Nanobody designs against the ADD domain of rat DNA (cytosine-5)-methyltransferase 3-like

Target ADD domain: EVNVNQRNIEDICLCCGSLQVYAQHPLFEGGICAPCKDKFLETLFLYDEDGHQSYCTICCSGHTLFICESPDCTRCYCFECVDILVGPGTSERINAMACWVCFLCLPFSRSGLLQRRKKWRHQLKAFHDREGA

Starting nanobody, numbered sequentially along the chain: QWQLVESGGGLVQAGGSLRLSCTASGFIFSIRTMGWYRQTAGNEREWVAWINSGGRTRYADSVKGRFTISRDNAKNTVYLQMNSLKPEDTAVYYCAAKSRIIINGNRFGYWGQGTPVTVSS

In silico complex, binder last:
Amino acid sequence: EVNVNQRNIEDICLCCGSLQVYAQHPLFEGGICAPCKDKFLETLFLYDEDGHQSYCTICCSGHTLFICESPDCTRCYCFECVDILVGPGTSERINAMACWVCFLCLPFSRSGLLQRRKKWRHQLKAFHDREGA
Amino acid sequence: QWQLVESGGGLVQAGGSLRLSCTASGFIFSIRTMGWYRQTAGNEREWVAWINSGGRTRYADSVKGRFTISRDNAKNTVYLQMNSLKPEDTAVYYCAAKSRIIINGNRFGYWGQGTPVTVSS
């Protein structure tokens, strides 16, 4: 879905790999296409039974998801996104860790191709105010 | 080694109360979502309640208003206060530490041995 070897990651939808980028993804360097933007906004506040969000923070989908273990973080990330964007074998490495915290909670901003935006909390709020209701 | 040890089960008359405890070791308790499940003979385990690391709680509809889940991170312990018990609450109650992975909405966790609860009519 994502082929970053030959393209700027900002020109590719981080969620689905579409080249029809509508806006910048608010959390990570990369684009977001219009359908995925709508899905992102729709899923932003959905929580499962245990208080965690139901969909991958990057692609807004996912069938197998890691849950961030940082206190008060409710985000989760699918195996596919971590293996594609961070690198092959990442999901196995995360699964083997005693405690994993996610790419928004880590002290460093880059994990493979995944680069956290500066002031991502501000960018998320601005994105929500601009695009949502 | 992950270890979950339940206690507090027993026999109680309908309308009564019990408090279950589960003491955990072998993992970082304070960051882990903890929960209670129950199982009757011949049936699959049924979710009862969860409490996350921040103290937010969720309950199955069948126990809302009667059961309260809580945690004490200093003691590595999760509790289930069960009030207004009914015969249909009779089950083996299991403490669980939620898996770090969600699979198609299903969660797998580490489980204790269970503590039986019998509610007589």

All structures and binding outcomes described here are computed predictions, and none has been measured.

1. The binder edits K98→I and N104→V, both in CDR3, together improve predicted binding, and this design becomes the baseline. K98 forms salt bridges with target D48 and D50; I98 gives these up but still rests against D50 and I67 and adds target H52. V104 keeps the main-chain hydrogen bond to target H63 and trades asparagine's additional hydrogen bond for packing. Binder W50 and R100 also gain contacts. Nonpolar side chains may suit both sites, but this trial cannot divide the credit.

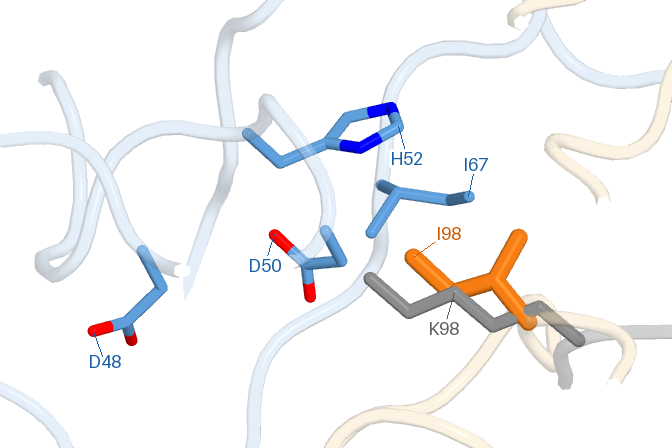
K98→I beside target D48, D50, H52 and I67, with the old side chain in gray, the new one in orange and target residues in blue. Here and below, any dashes link polar atoms that lie close in one sampled model; only those that persist from model to model count as bonds in the text.

2. With S99→Y in CDR3, the design ranks far worse than the baseline. S99 only grazes target I67, and the tyrosine variant has no reliable binding pose. So slight a contact does not explain the loss, though a bulky ring might disturb the shape of the loop.

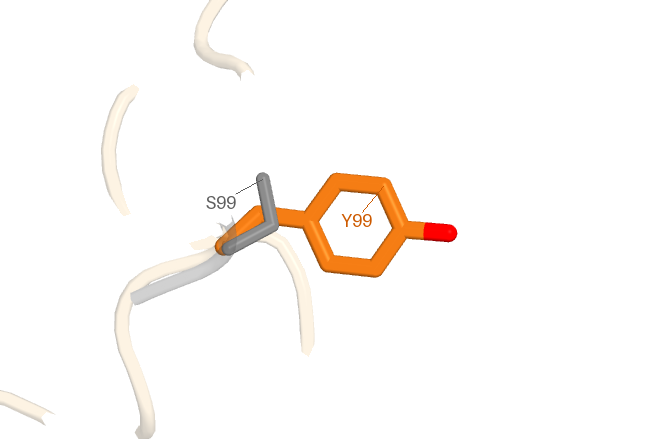
S99→Y, with no target residue near enough to be drawn.

3. I31→D in CDR1 gives a poorer predicted binder. I31 lies against target E69 and C99, whereas the aspartate variant cannot be placed on the target with confidence. The edit removes nonpolar surface and brings a negative charge near E69, and either could account for the loss.

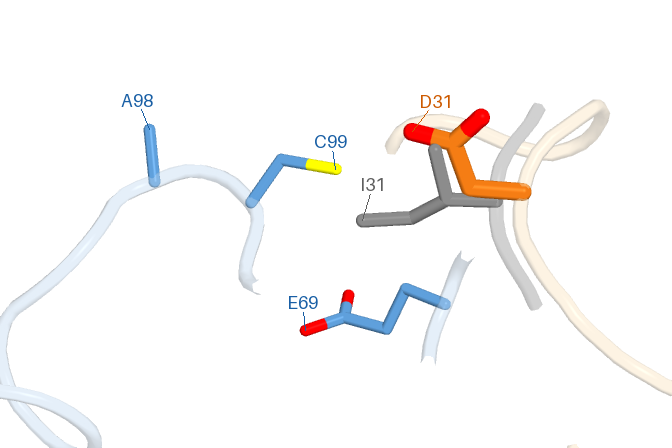
I31→D with target E69, A98 and C99.

4. I31→R, at the same CDR1 position, reduces predicted binding. Arginine could in principle pair with target E69, but no dependable pose emerges. Since both charges fare worse than isoleucine, the likelier need here is a nonpolar side chain that fits against target E69 and C99.

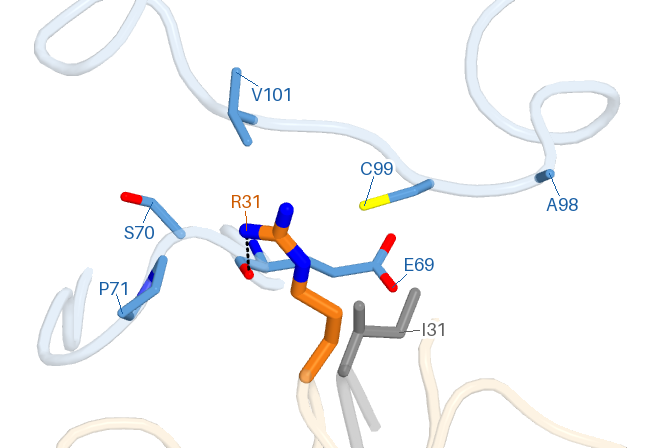
I31→R among target E69, S70, P71, A98, C99 and V101.

5. The CDR1 edit R32→H is far inferior by the score. R32 makes a salt bridge with target E69, and with histidine the binder's placement becomes uncertain. Histidine is shorter and mostly uncharged at neutral pH, so it probably lacks both the reach and the charge to maintain that pairing.

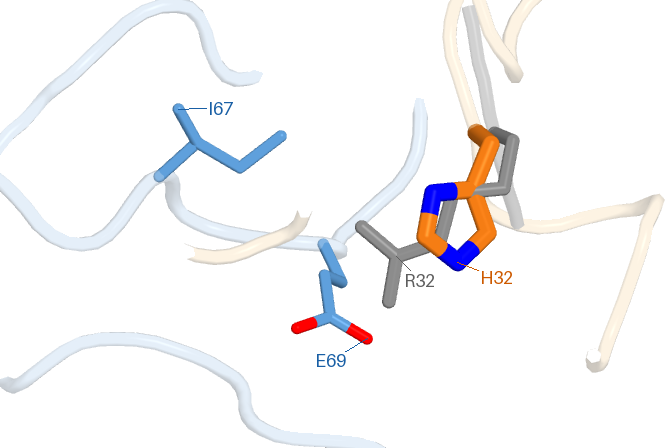
R32→H with target I67 and E69.

6. I103→D and V104→R, made together in CDR3, rank worse. In the baseline, I103 only brushes target H63 and T64, while V104 packs against H63 and bonds to its backbone. The variant has no trustworthy pose. Two new charges may be poorly tolerated in this nonpolar stretch of the loop, but neither edit can be singled out.

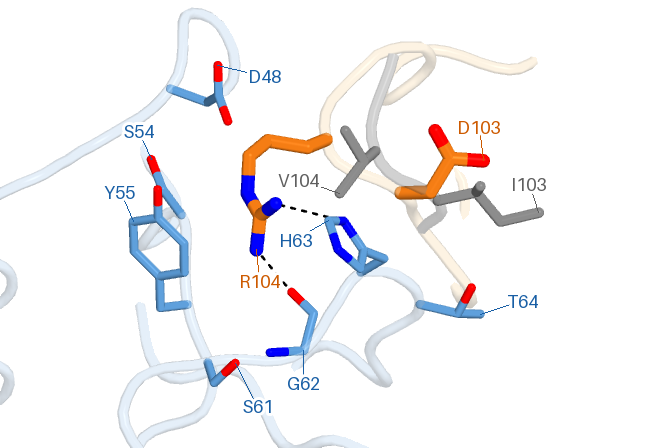
I103→D and V104→R with target residues including S54, G62, H63 and T64.

7. After I102→N in CDR3, the design is expected to be a much weaker binder. I102 pairs its backbone with that of target L65 and lays its side chain against target L65 and I67. The asparagine variant finds no convincing pose. Asparagine could still offer the backbone bond, so the loss more likely reflects a polar amide facing two hydrophobic side chains.

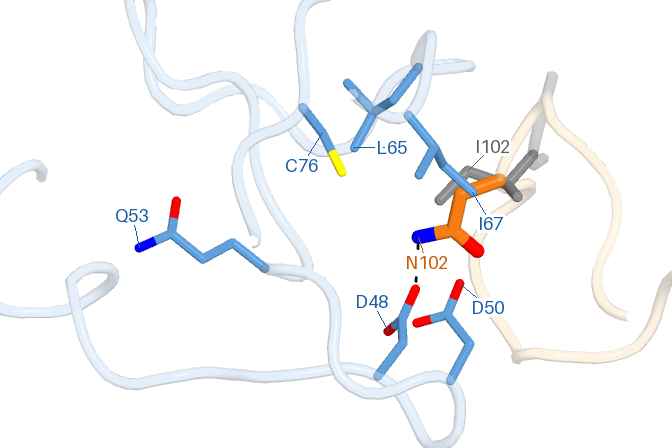
I102→N with target D48, D50, Q53, L65, I67 and C76.

8. R58→G in CDR2 ranks better and joins the baseline. Although R58 touches target E49 in the starting design, it has no persistent target contact going into this trial, and glycine has none either. The contacts do not explain the gain.

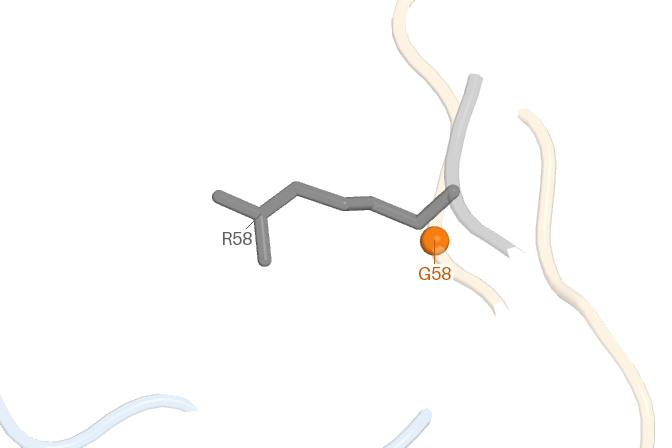
R58→G, with no target residue within drawing distance.

9. V104→N, which restores the starting CDR3 residue, is inferior by the score. The backbone hydrogen bond to target H63 survives, but valine's packing there disappears. Binder R32 also loses its salt bridge with target E69, and binder R100 its packing against target F66 and E69, while framework Y37 gains a hydrogen bond to target E49. This reversal isolates one edit from trial 1 and indicates that valine helps in its own right. The separate value of I98 remains unknown.

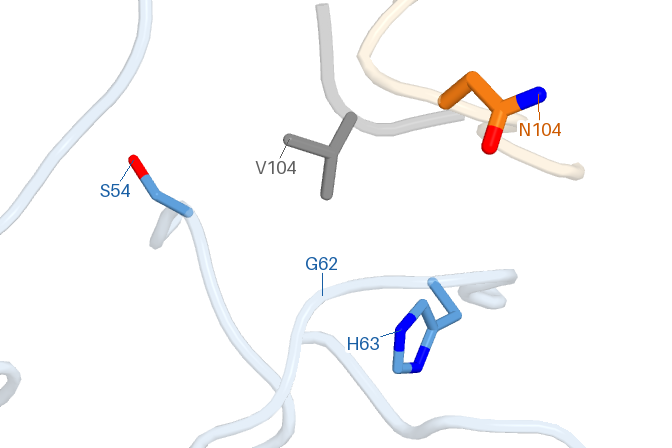
V104→N with target S54, G62 and H63.

10. R100→N in CDR3 greatly reduces predicted binding. R100 forms a salt bridge with target E69, lies against target F66, E69, I94 and W100, and hydrogen-bonds to the target backbone at I94, N95, M97 and A98. Asparagine retains only the main-chain pairing with target I67. Binder I31 and W47 also lose contacts, and gains at binder N52 and V104 do not compensate. Arginine's length and guanidinium group seem to let it engage both an acid and the carbonyls at the end of a helix, which a short amide cannot do.

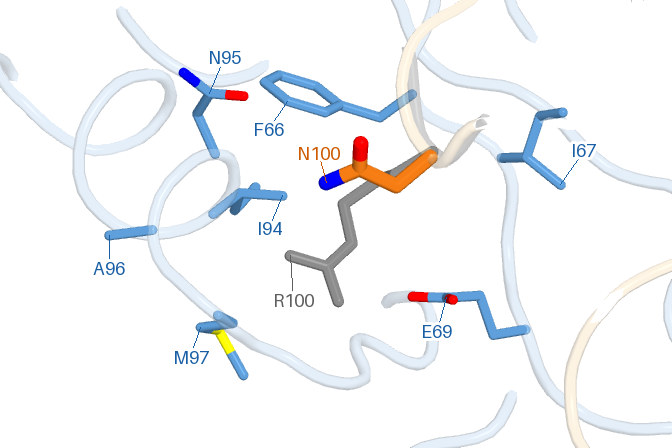
R100→N with target F66, I67, E69, I94, N95, A96 and M97.

11. Combining R32→K in CDR1 with G54→F in CDR2 yields a much poorer predicted binder. In the baseline, R32 pairs with target E69 and G54 hardly reaches target P71; the variant cannot be positioned reliably. Lysine keeps the charge but may miss arginine's hydrogen-bonding geometry, and phenylalanine may crowd P71. Either edit, or both, could be responsible.

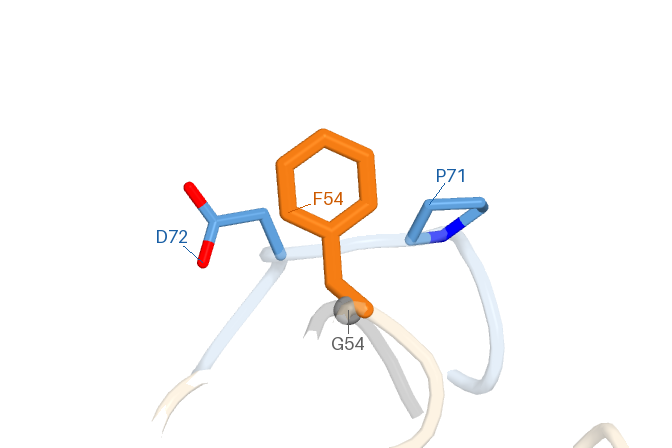
G54→F with target P71 and D72.

12. The design carrying V104→D in CDR3 ranks worse. Aspartate keeps the backbone bond to target H63 and adds another hydrogen bond to it, but loses valine's packing. Binder I31 also drops its contact with target E69, and binder R100 its contacts with target F66 and A98. As with asparagine, a polar group appears to be a poor substitute for nonpolar contact with H63.

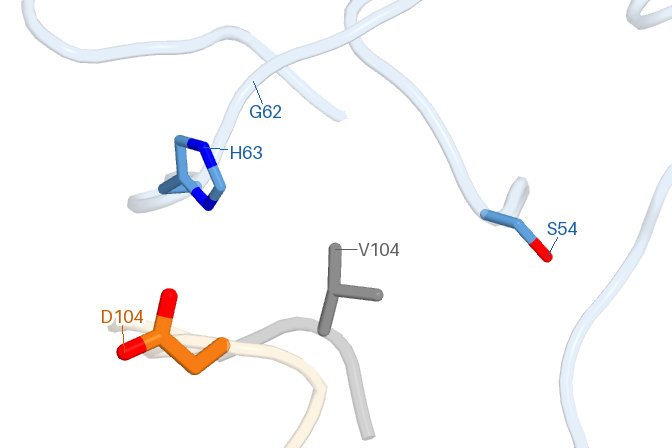
V104→D with target S54, G62 and H63.

13. G54→I in CDR2 leaves predicted binding essentially unchanged, so glycine stays. Isoleucine settles against target P71 and D72, and binder Y37, R56 and F108 gain contacts. However, binder I31 comes away from target E69 and C99, and binder I101 from target N95, so gains and losses may cancel. Room for a side chain here casts some suspicion on R32→K in trial 11, although phenylalanine is larger than isoleucine and could still be at fault.

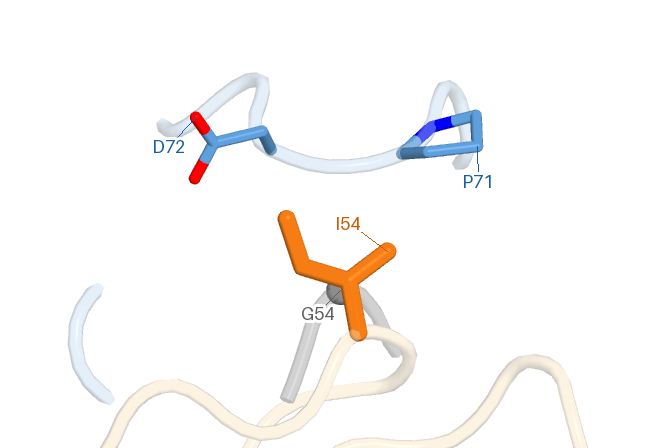
G54→I with target P71 and D72.

14. V104→P in CDR3 is superior by the score and is carried forward. Proline has no amide hydrogen to donate, and the backbone bond to target H63 disappears while the packing against it remains. Binder R107 also loses its packing against target D50. With no contact gained, the cause is uncertain. One reading is that the ring holds the loop in a favorable bend while preserving nonpolar contact with H63.

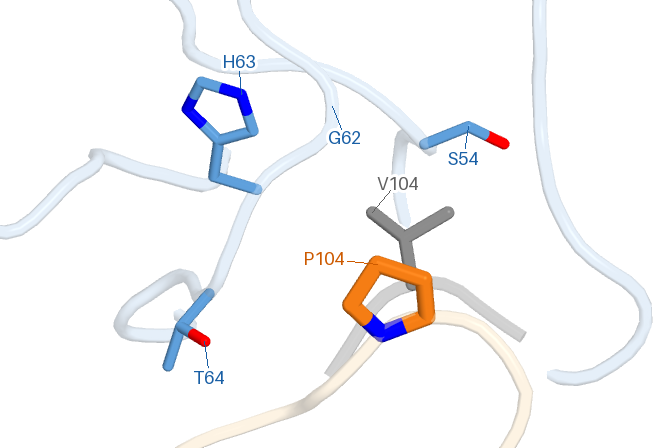
V104→P with target S54, G62, H63 and T64.

15. With I101→V in CDR3, the design ranks about the same, and the baseline keeps isoleucine. Valine still meets target F66 and F79 but no longer reaches target N95. Binder R100 loses its hydrogen bond to the N95 backbone, while binder N52 and R56 pick up target D72. Covering the two aromatic rings appears to be the main job at this position, and either branched side chain manages it.

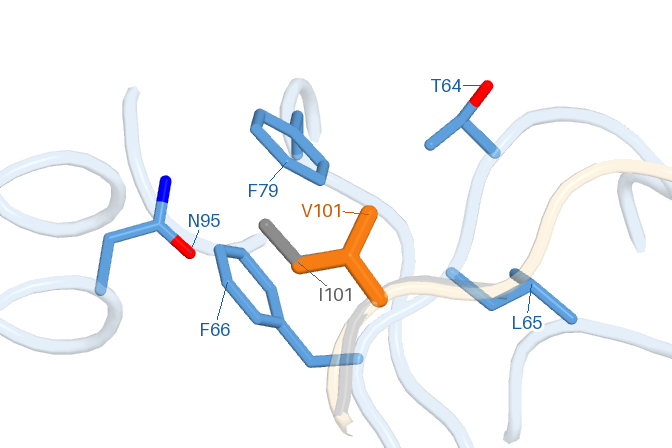
I101→V with target T64, L65, F66, F79 and N95.

16. P104→T in CDR3 is expected to make a weaker binder. Threonine recovers the backbone bond to target H63 but loses the packing against it. Binder I28, I31 and I98 lose contact with target A98, E69 and H52 respectively, while binder R56 gains target D72. The result again suggests that nonpolar contact, and perhaps loop shape, matters more here than the hydrogen bond.

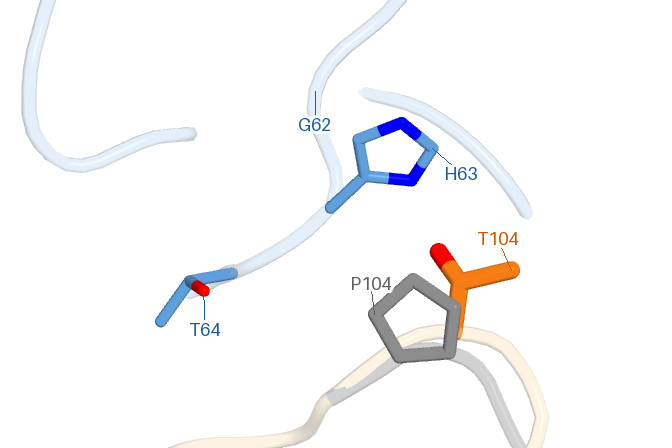
P104→T with target G62, H63 and T64.

The best design overall comes from trial 14. It differs from the starting nanobody by R58→G, K98→I and N104→P, ranks far better than that design, and has a confidently predicted interface.

Final sequence: QWQLVESGGGLVQAGGSLRLSCTASGFIFSIRTMGWYRQTAGNEREWVAWINSGGRTGYADSVKGRFTISRDNAKNTVYLQMNSLKPEDTAVYYCAAISRIIIPGNRFGYWGQGTPVTVSS

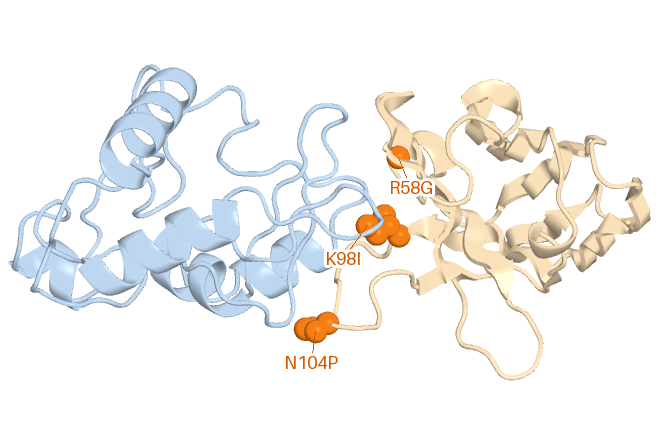
The whole final complex, with the target in pale blue, the binder in pale orange and side chains that differ from the start as orange spheres.

For this target, the predictions favor a CDR3 that pairs its backbone with target L65 and I67 and carries arginine at position 100, reaching target E69 and the backbone around I94 to A98. Beside it they favor hydrophobic side chains: isoleucine or valine at binder 101 over target F66 and F79, and isoleucine at binder 102 against target L65. Binder 104 does best with nonpolar contact to target H63, with proline ahead of valine. In CDR1, the preferred residues are I31 against target E69 and C99, and R32 paired with E69.

The target's acidic loop, from D48 to Q53, is covered in the final model by binder T33, W47, W50, I98, R107 and F108, with R107 supplying the salt bridges. None of these is edited alone, so their individual needs remain open. Glycine is favored over arginine at binder 58, for no evident reason.

The predictions argue against a charge at binder 31, histidine at 32, tyrosine at 99, asparagine at 100 or 102, and asparagine, aspartate or threonine at 104. The pairs R32→K with G54→F and I103→D with V104→R are also disfavored. Added contacts alone are a poor guide, since neither new packing at binder 54 nor an extra hydrogen bond at binder 104 improves predicted binding.